# Shaping a minibinder for a TerB family protein

The target is a TerB family tellurite resistance protein from a Myxococcales bacterium, or possibly one domain of it: MQRDRLKASLKHLGINPDDYRVIKLLPLVYVAWADGKMEDVQAERIHALASRHFELSADGVHVLDGWLKQRPSKAYFKEGLHDLHLLSMAEDDMEVDFSELPQLLAYAEAIARTTASALDQPEAVDPSEREALEEIARELMIDSGESWAQLLEELGNDK

The starting binder has 65 residues: SRERFLRALYIMAQAYFDVNPDATDEELEAFVEFYGNNPNYSPEEREIARDFLRALFRELRRAAQ

Co-folded model of the target and the binder:
Amino acid sequence: MQRDRLKASLKHLGINPDDYRVIKLLPLVYVAWADGKMEDVQAERIHALASRHFELSADGVHVLDGWLKQRPSKAYFKEGLHDLHLLSMAEDDMEVDFSELPQLLAYAEAIARTTASALDQPEAVDPSEREALEEIARELMIDSGESWAQLLEELGNDK
Amino acid sequence: SRERFLRALYIMAQAYFDVNPDATDEELEAFVEFYGNNPNYSPEEREIARDFLRALFRELRRAAQ
Repeated sequence: MQRDRLKASLKHLGINPDDYRVIKLLPLVYVAWADGKMEDVQAERIHALASRHFELSADGVHVLDGWLKQRPSKAYFKEGLHDLHLLSMAEDDMEVDFSELPQLLAYAEAIARTTASALDQPEAVDPSEREALEEIARELMIDSGESWAQLLEELGNDK
Repeated sequence: SRERFLRALYIMAQAYFDVNPDATDEELEAFVEFYGNNPNYSPEEREIARDFLRALFRELRRAAQ
């Protein structure tokens, strides 16, 4: 059953399946590490956002803190983003809703812009962070709902 | 459609404000200039986008008080 595979994957990532909600923050963490470093301001903003908008258990906060201190491997990120996609495709109300995924990508873009001086940069998001946002969208297997097509168009990815 | 591009702007602006609730007027205006002047927009669409984003940020700031 897909649910058993998901639980095993979460455990492999060091996440208690009951604390699956922390995986929603993984896109933000991925973008923040895109240029190889985590800026203090990005970490502070991710943590504040988690506190205000995500109900994390103490164990969930511990997982997040680990991600913010040391960059997870590329394989870790790919597995975790796939788990987030699987959660978004679940039919019951205990999972991530697919309609929520555009918001998570928008949060990730906002984190990318936290360290950019919007007044000093011709591009608001540097190329490494833009590439990370595109990878997140691909790994989440976001259907071309019109809102996502528009977000991708806003990032310069027109079809 | 016009409604689709405004919805995308809404989602991005809301996320920006959630991450940066203490953004200054200068920072909000920089967001407006960047996203409201997308090269793919017509001149009419750029004016609509900028007006929409300015109104939206006024409402978000008011609601946060």

The binder's first helix lies against the target's helical residues Ala106, Tyr107, Glu109 and Ala110, while its second reaches target Arg113 and the loop at Glu123 and Ala124. Between those helices, binder Asp22 pairs with target Arg45.

Every structure and binding effect here is predicted by computation, not measured. Each variant mutates the best binder so far, called the baseline, and is compared with it.

## Arg4 to Thr, Ala8 to Ser

What do small hydroxyl side chains do early in helix 1? The modelled interface is about unchanged. Position 4 gives up a salt bridge to target Glu146, and Ser8 rests against target Glu154 instead of Leu151. Neither original contact seems essential, and the baseline stays.

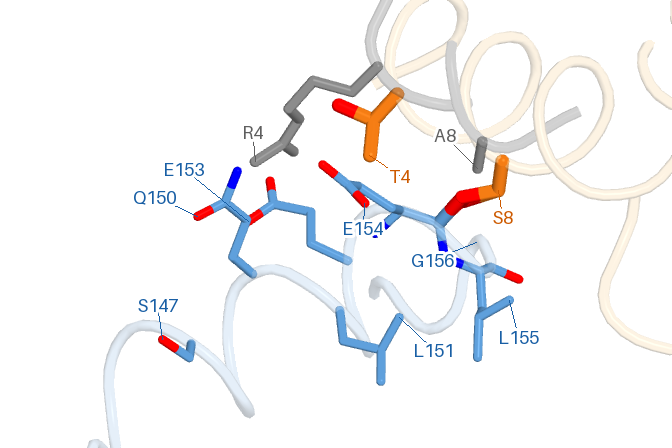
Arg4 to Thr and Ala8 to Ser near target Gln150, Leu151 and Glu154, with old side chains gray, new ones orange and target residues blue. Each close-up shows one of several predicted models, with close polar atoms joined by dashes; the text follows the consensus of the predictions, so the two can differ.

## Asn20 to Phe, Glu27 to Lys

How about a ring in the first loop and a reversed charge in helix 2? The modelled interface improves, and both mutations enter the baseline. Asn20 only grazes target Arg45 and Thr114, whereas Phe20 packs against them and Ala110. Position 27 makes no lasting contact either way, so added nonpolar packing is the likelier cause, though it is not tested alone.

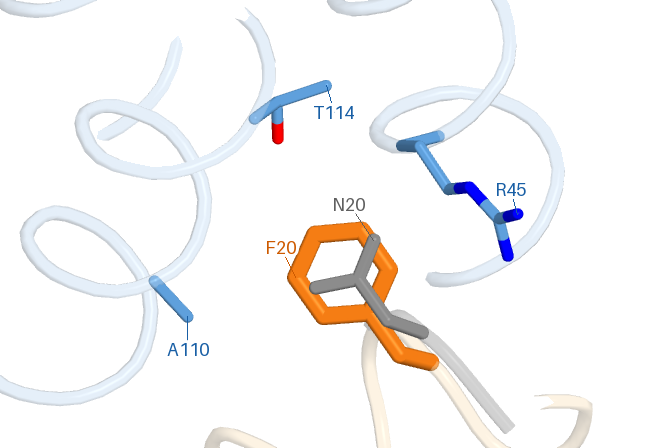
Asn20 to Phe beside target Arg45, Ala110 and Thr114.

## Tyr16 to His, Phe20 to His

Can histidine stand in for these rings in helix 1 and the loop? The modelled interface deteriorates. Position 16 still just brushes target Ala110. His20 hydrogen-bonds to that residue's backbone and keeps Thr114, but no longer packs against Arg45. Binder Asp18 gains a hydrogen bond to target His53, while binder Pro21 leaves target Arg52. The new polar bonds apparently cannot repay the lost packing.

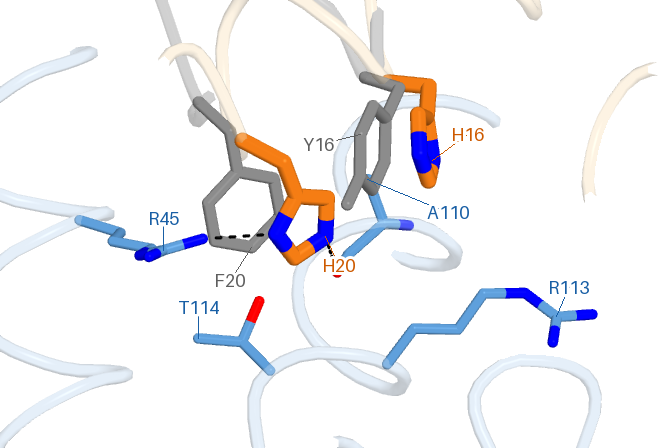
Tyr16 to His and Phe20 to His near target Arg45, Ala110 and Thr114.

## Arg4 to Lys, Tyr16 to Phe

What follows from two conservative swaps in helix 1? The modelled interface deteriorates sharply, and the binder cannot be placed reliably. In the baseline, Arg4 pairs with target Glu146 and Tyr16 hardly meets the target. Threonine is tolerated at position 4, which casts suspicion on the missing tyrosine hydroxyl, but the contacts offer no explanation.

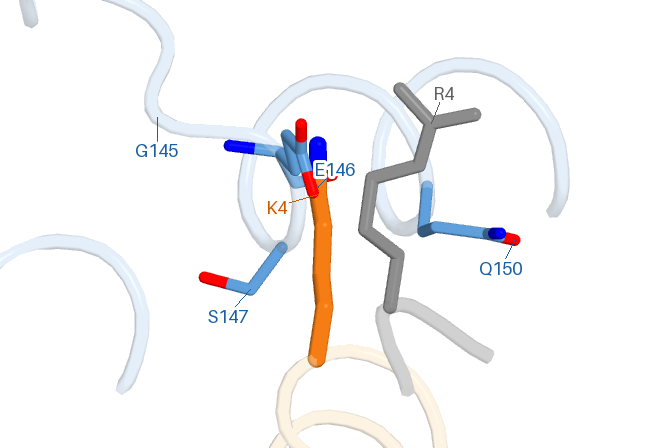
Arg4 to Lys, overlaid on the baseline pose near target Glu146 and Gln150.

## Met12 to Tyr, Phe34 to Ser

Suppose helix 1 gains a ring while helix 2 loses one? The modelled interface holds roughly level, so the baseline stands. Position 12 trades target Leu151 for Glu109 and Trp148, and Ser34 hydrogen-bonds to target Arg113, which Phe34 only skims. Binder Tyr16 and Phe31 gain contacts while Asp18 and Phe20 lose some, and the changes may cancel.

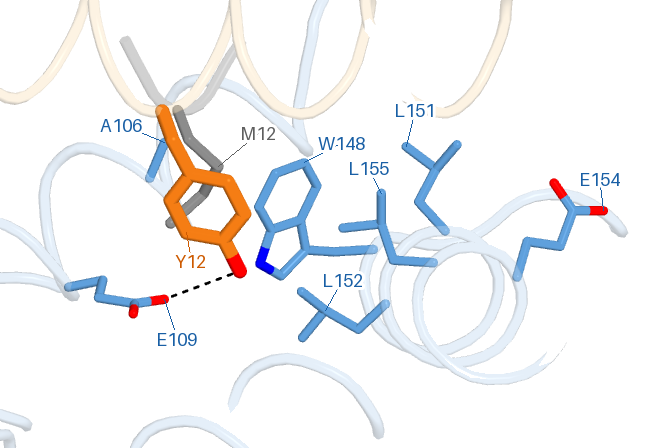
Met12 to Tyr among target Glu109, Trp148 and Leu151.

## Arg4 to Trp, Met12 to Arg

What if helix 1 carries its arginine farther along? The modelled interface improves, and this pair is kept. Trp4 has no persistent partner, so the salt bridge to target Glu146 disappears. Arg12, however, forms one with target Glu109, replacing methionine's packing against Leu151. Charge pairing nearer the middle of the site plausibly matters more.

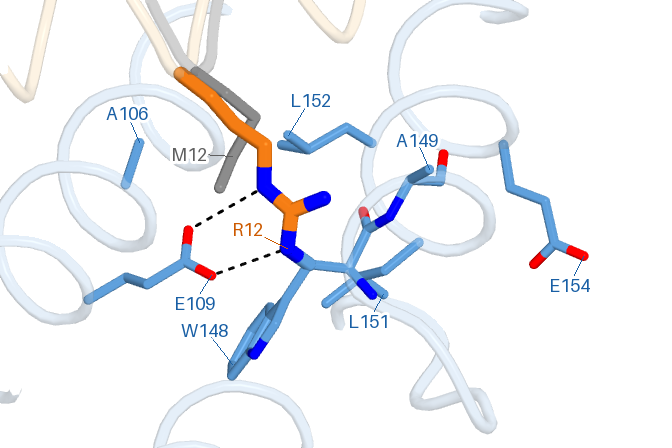
Met12 to Arg near target Glu109 and Leu151.

## Ala15 to Lys, Ala30 to Gly

How freely can an alanine in each of the first two helices change? A steep deterioration leaves the modelled interface without a dependable pose. Ala15 sits against target Ala106 and Tyr107, where lysine probably lacks room. Ala30 only grazes target Leu119 and Asp120, but glycine could loosen its helix.

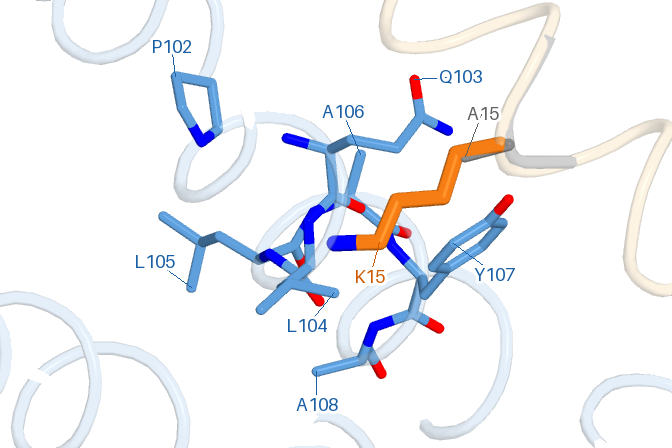
Ala15 to Lys, overlaid on the baseline pose by target Ala106 and Tyr107.

## Arg12 to His, Asn38 to Ser

Will histidine serve in helix 1, with serine in the second loop? The modelled interface deteriorates greatly, and the binder shifts. His12 offers target Glu109 a hydrogen bond in place of a salt bridge, while position 38 has no steady partner before or after. Histidine's shorter reach and usual neutrality may be responsible.

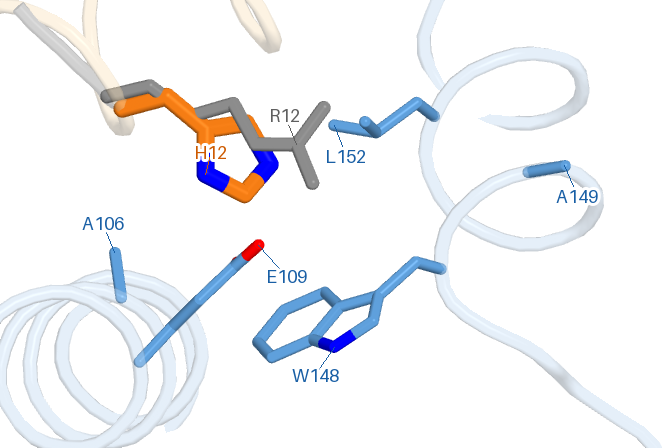
Arg12 to His beside target Ala106 and Glu109.

## Phe31 to Leu, Tyr35 to Met

Does helix 2 need these two rings? The modelled interface scarcely changes, and the baseline remains. Leu31 just reaches target Pro122, while Met35 loses tyrosine's hydrogen bonds to target Glu109 and Arg113. Compensation may come from binder Tyr16, which now bonds to Glu109, and binder Ile11, which gains a backbone hydrogen bond with target Gln103.

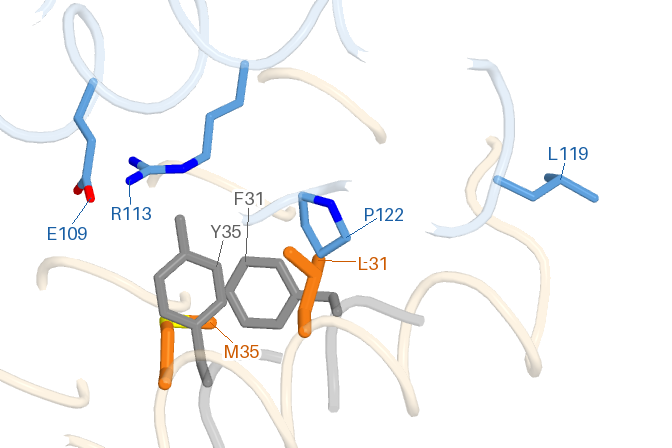
Phe31 to Leu and Tyr35 to Met near target Glu109, Arg113 and Pro122.

## Phe34 to Tyr, Arg58 to Ala

What comes of adding a hydroxyl in helix 2 and trimming helix 3? The modelled interface improves greatly, and both mutations join the baseline. The binder moves, and Tyr34 packs against target Glu123 and Ala124, whereas Phe34 lies on Pro122. Binder Tyr16 now packs against target Arg113 and Glu123, also hydrogen-bonding to the latter. Tyrosine's polar tip may suit this charged surface, although position 58, with no steady target contact, could contribute indirectly.

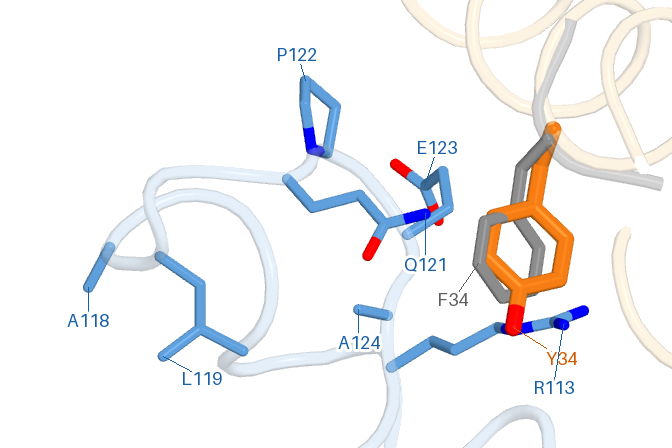
Phe34 to Tyr beside target Pro122, Glu123 and Ala124.

## Phe20 to Glu, Asp22 to Gln

Can the first loop's negative charge be moved? The modelled interface deteriorates severely. Glu20 still packs against target Arg45 and Thr114 and takes over the salt bridge to Arg45, leaving Gln22 unpartnered. But the pose shifts: binder Tyr16 loses target Glu123, and binder Val19 loses its backbone hydrogen bond with Arg45. The original arrangement of ring and acid seems to position the binder better.

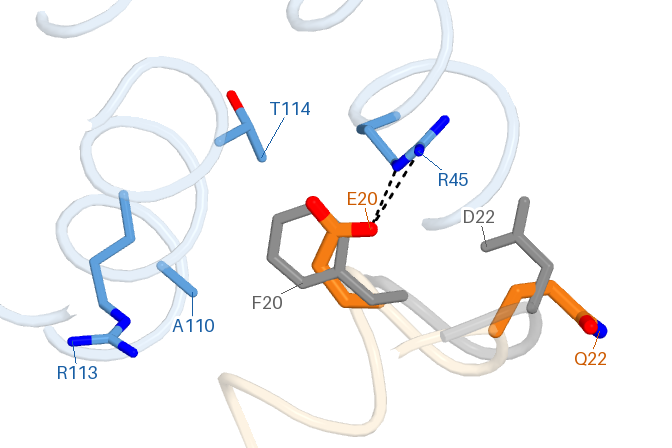
Phe20 to Glu and Asp22 to Gln near target Arg45 and Thr114.

## Asp18 to Ala, Tyr34 to Pro

What happens with alanine in helix 1 and proline in helix 2? There is a large deterioration in the modelled interface. Ala18 keeps aspartate's packing against target His53 and Tyr107 but cannot hydrogen-bond to Tyr107. Pro34 loses target Glu123 and Ala124, and neighbouring Tyr35 releases target Arg113, perhaps because proline distorts the helix. Either mutation could be costly.

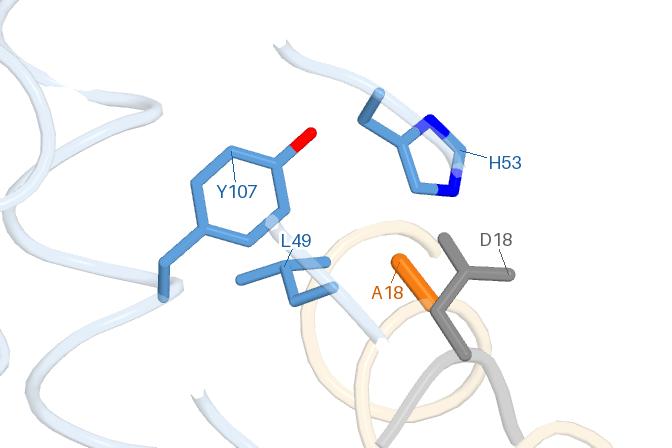
Asp18 to Ala beside target Leu49, His53 and Tyr107.

## Arg12 to Ser, Asp22 to Trp

How does the binder fare with these helix 1 and loop charges removed? The modelled interface deteriorates drastically, and no credible pose emerges. The baseline's Arg12 pairs with target Glu109 and its Asp22 with target Arg45. Neither replacement can form a salt bridge, so both anchors are presumably gone.

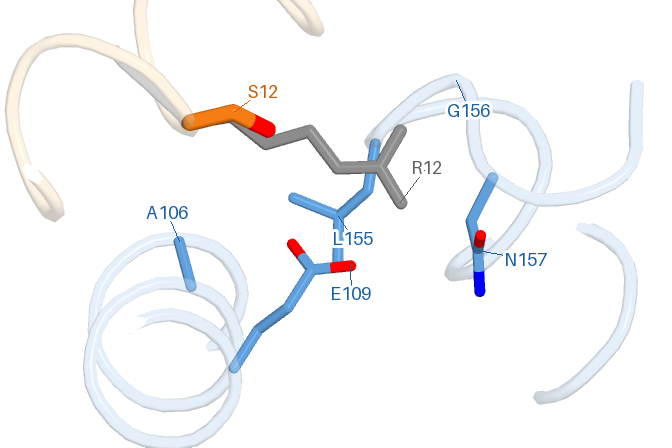
Arg12 to Ser, overlaid on the baseline pose near target Glu109 and Leu155.

## Arg12 to Ser, Asn40 to Leu

And if that serine comes with a leucine in the second loop instead? Again the modelled interface deteriorates heavily. Ser12 only brushes target Ala106 and Glu109, losing the salt bridge and packing against Leu155, while Leu40 adds a faint touch on target Glu153. Binder Tyr16 and Tyr35 also lose packing. Removing arginine is the likelier culprit, even though it relieves a like-charge encounter with target Arg130.

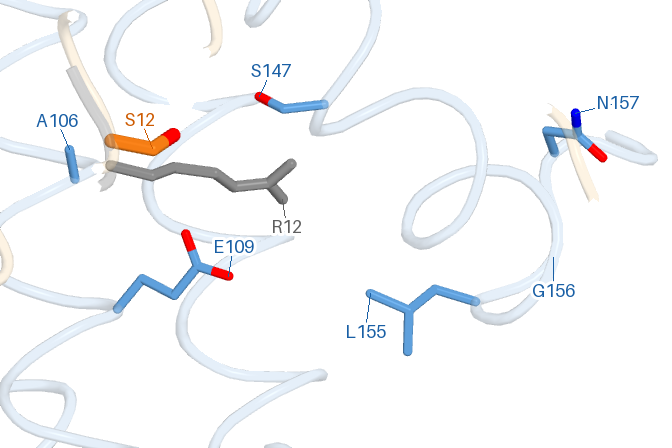
Arg12 to Ser beside target Ala106, Glu109 and Leu155.

## Ala15 to Tyr, Phe20 to Met

Is there room for a ring in helix 1, with a flexible chain in the loop? The modelled interface deteriorates so far that placement becomes uncertain. Like lysine, Tyr15 probably crowds target Ala106 and Tyr107. Removing the ring that covers target Arg45 and Thr114 may add to the damage.

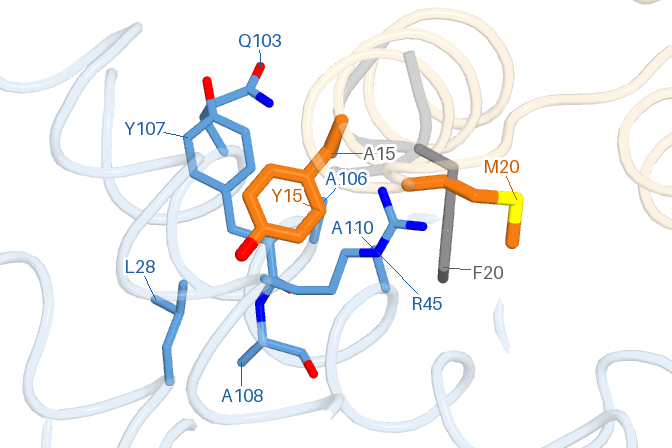
Ala15 to Tyr and Phe20 to Met, overlaid on the baseline pose near target Arg45, Ala106 and Tyr107.

## Arg12 to Tyr, Tyr34 to Leu

What about tyrosine in helix 1 and leucine in helix 2? The modelled interface deteriorates markedly, with no trustworthy pose. The mutations remove the charge facing target Glu109 and the ring against target Glu123 and Ala124. Tyr12 is tolerated in an earlier variant, but that baseline has neither Arg12 nor Tyr34 to lose.

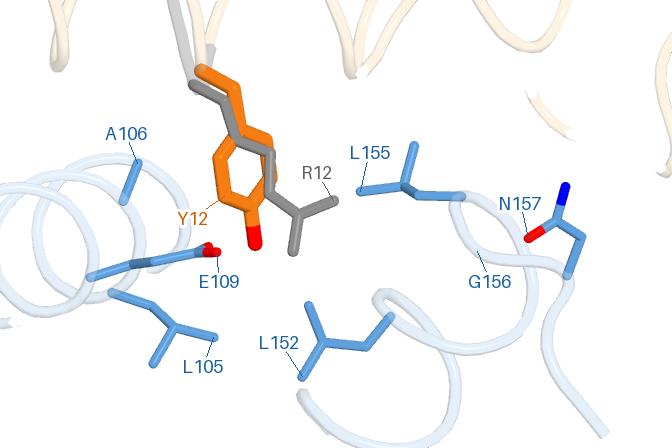
Arg12 to Tyr, overlaid on the baseline pose near target Glu109 and Leu155.

## What the target asks of a binder

The best design carries Arg4 to Trp, Met12 to Arg, Asn20 to Phe, Glu27 to Lys, Phe34 to Tyr and Arg58 to Ala: SREWFLRALYIRAQAYFDVFPDATDEKLEAFVEYYGNNPNYSPEEREIARDFLRALFAELRRAAQ

Its modelled interface is confidently predicted and greatly improved over the start.

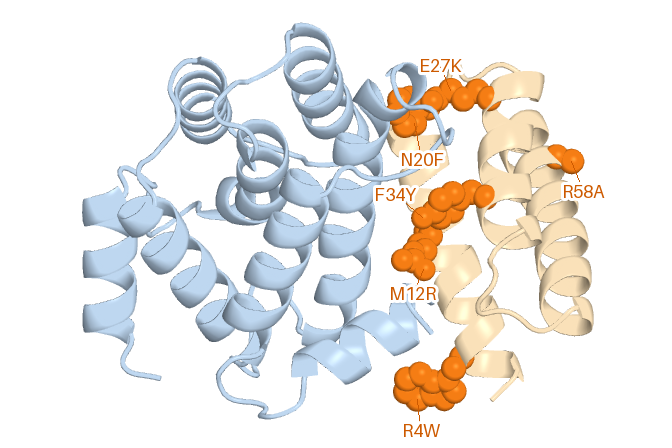
The final complex, with the target pale blue, the binder pale orange and side chains that differ from the start as orange spheres.

Since mutations come in pairs, individual preferences are inferences. The predictions favor a small binder residue at 15 against target Ala106 and Tyr107, with Ile11 on target Pro102 and Gln103 and Val19 on target Leu49, Ala110 and Ile111. Around these they favor arginine at 12 for target Glu109, aspartate at 18 for Tyr107, and phenylalanine at 20 with aspartate at 22 for Arg45.

Target Arg113 and the Glu123 loop suit tyrosines at binder positions 16 and 34, and Lys27 ends up paired with Glu123. Binder Phe31 and Tyr35 also meet Arg113, but appear more replaceable, as do positions 4 and 8. The predictions argue against bulk at 15, a polar replacement at 20, proline at 34, and giving up the charges at 12 and 22.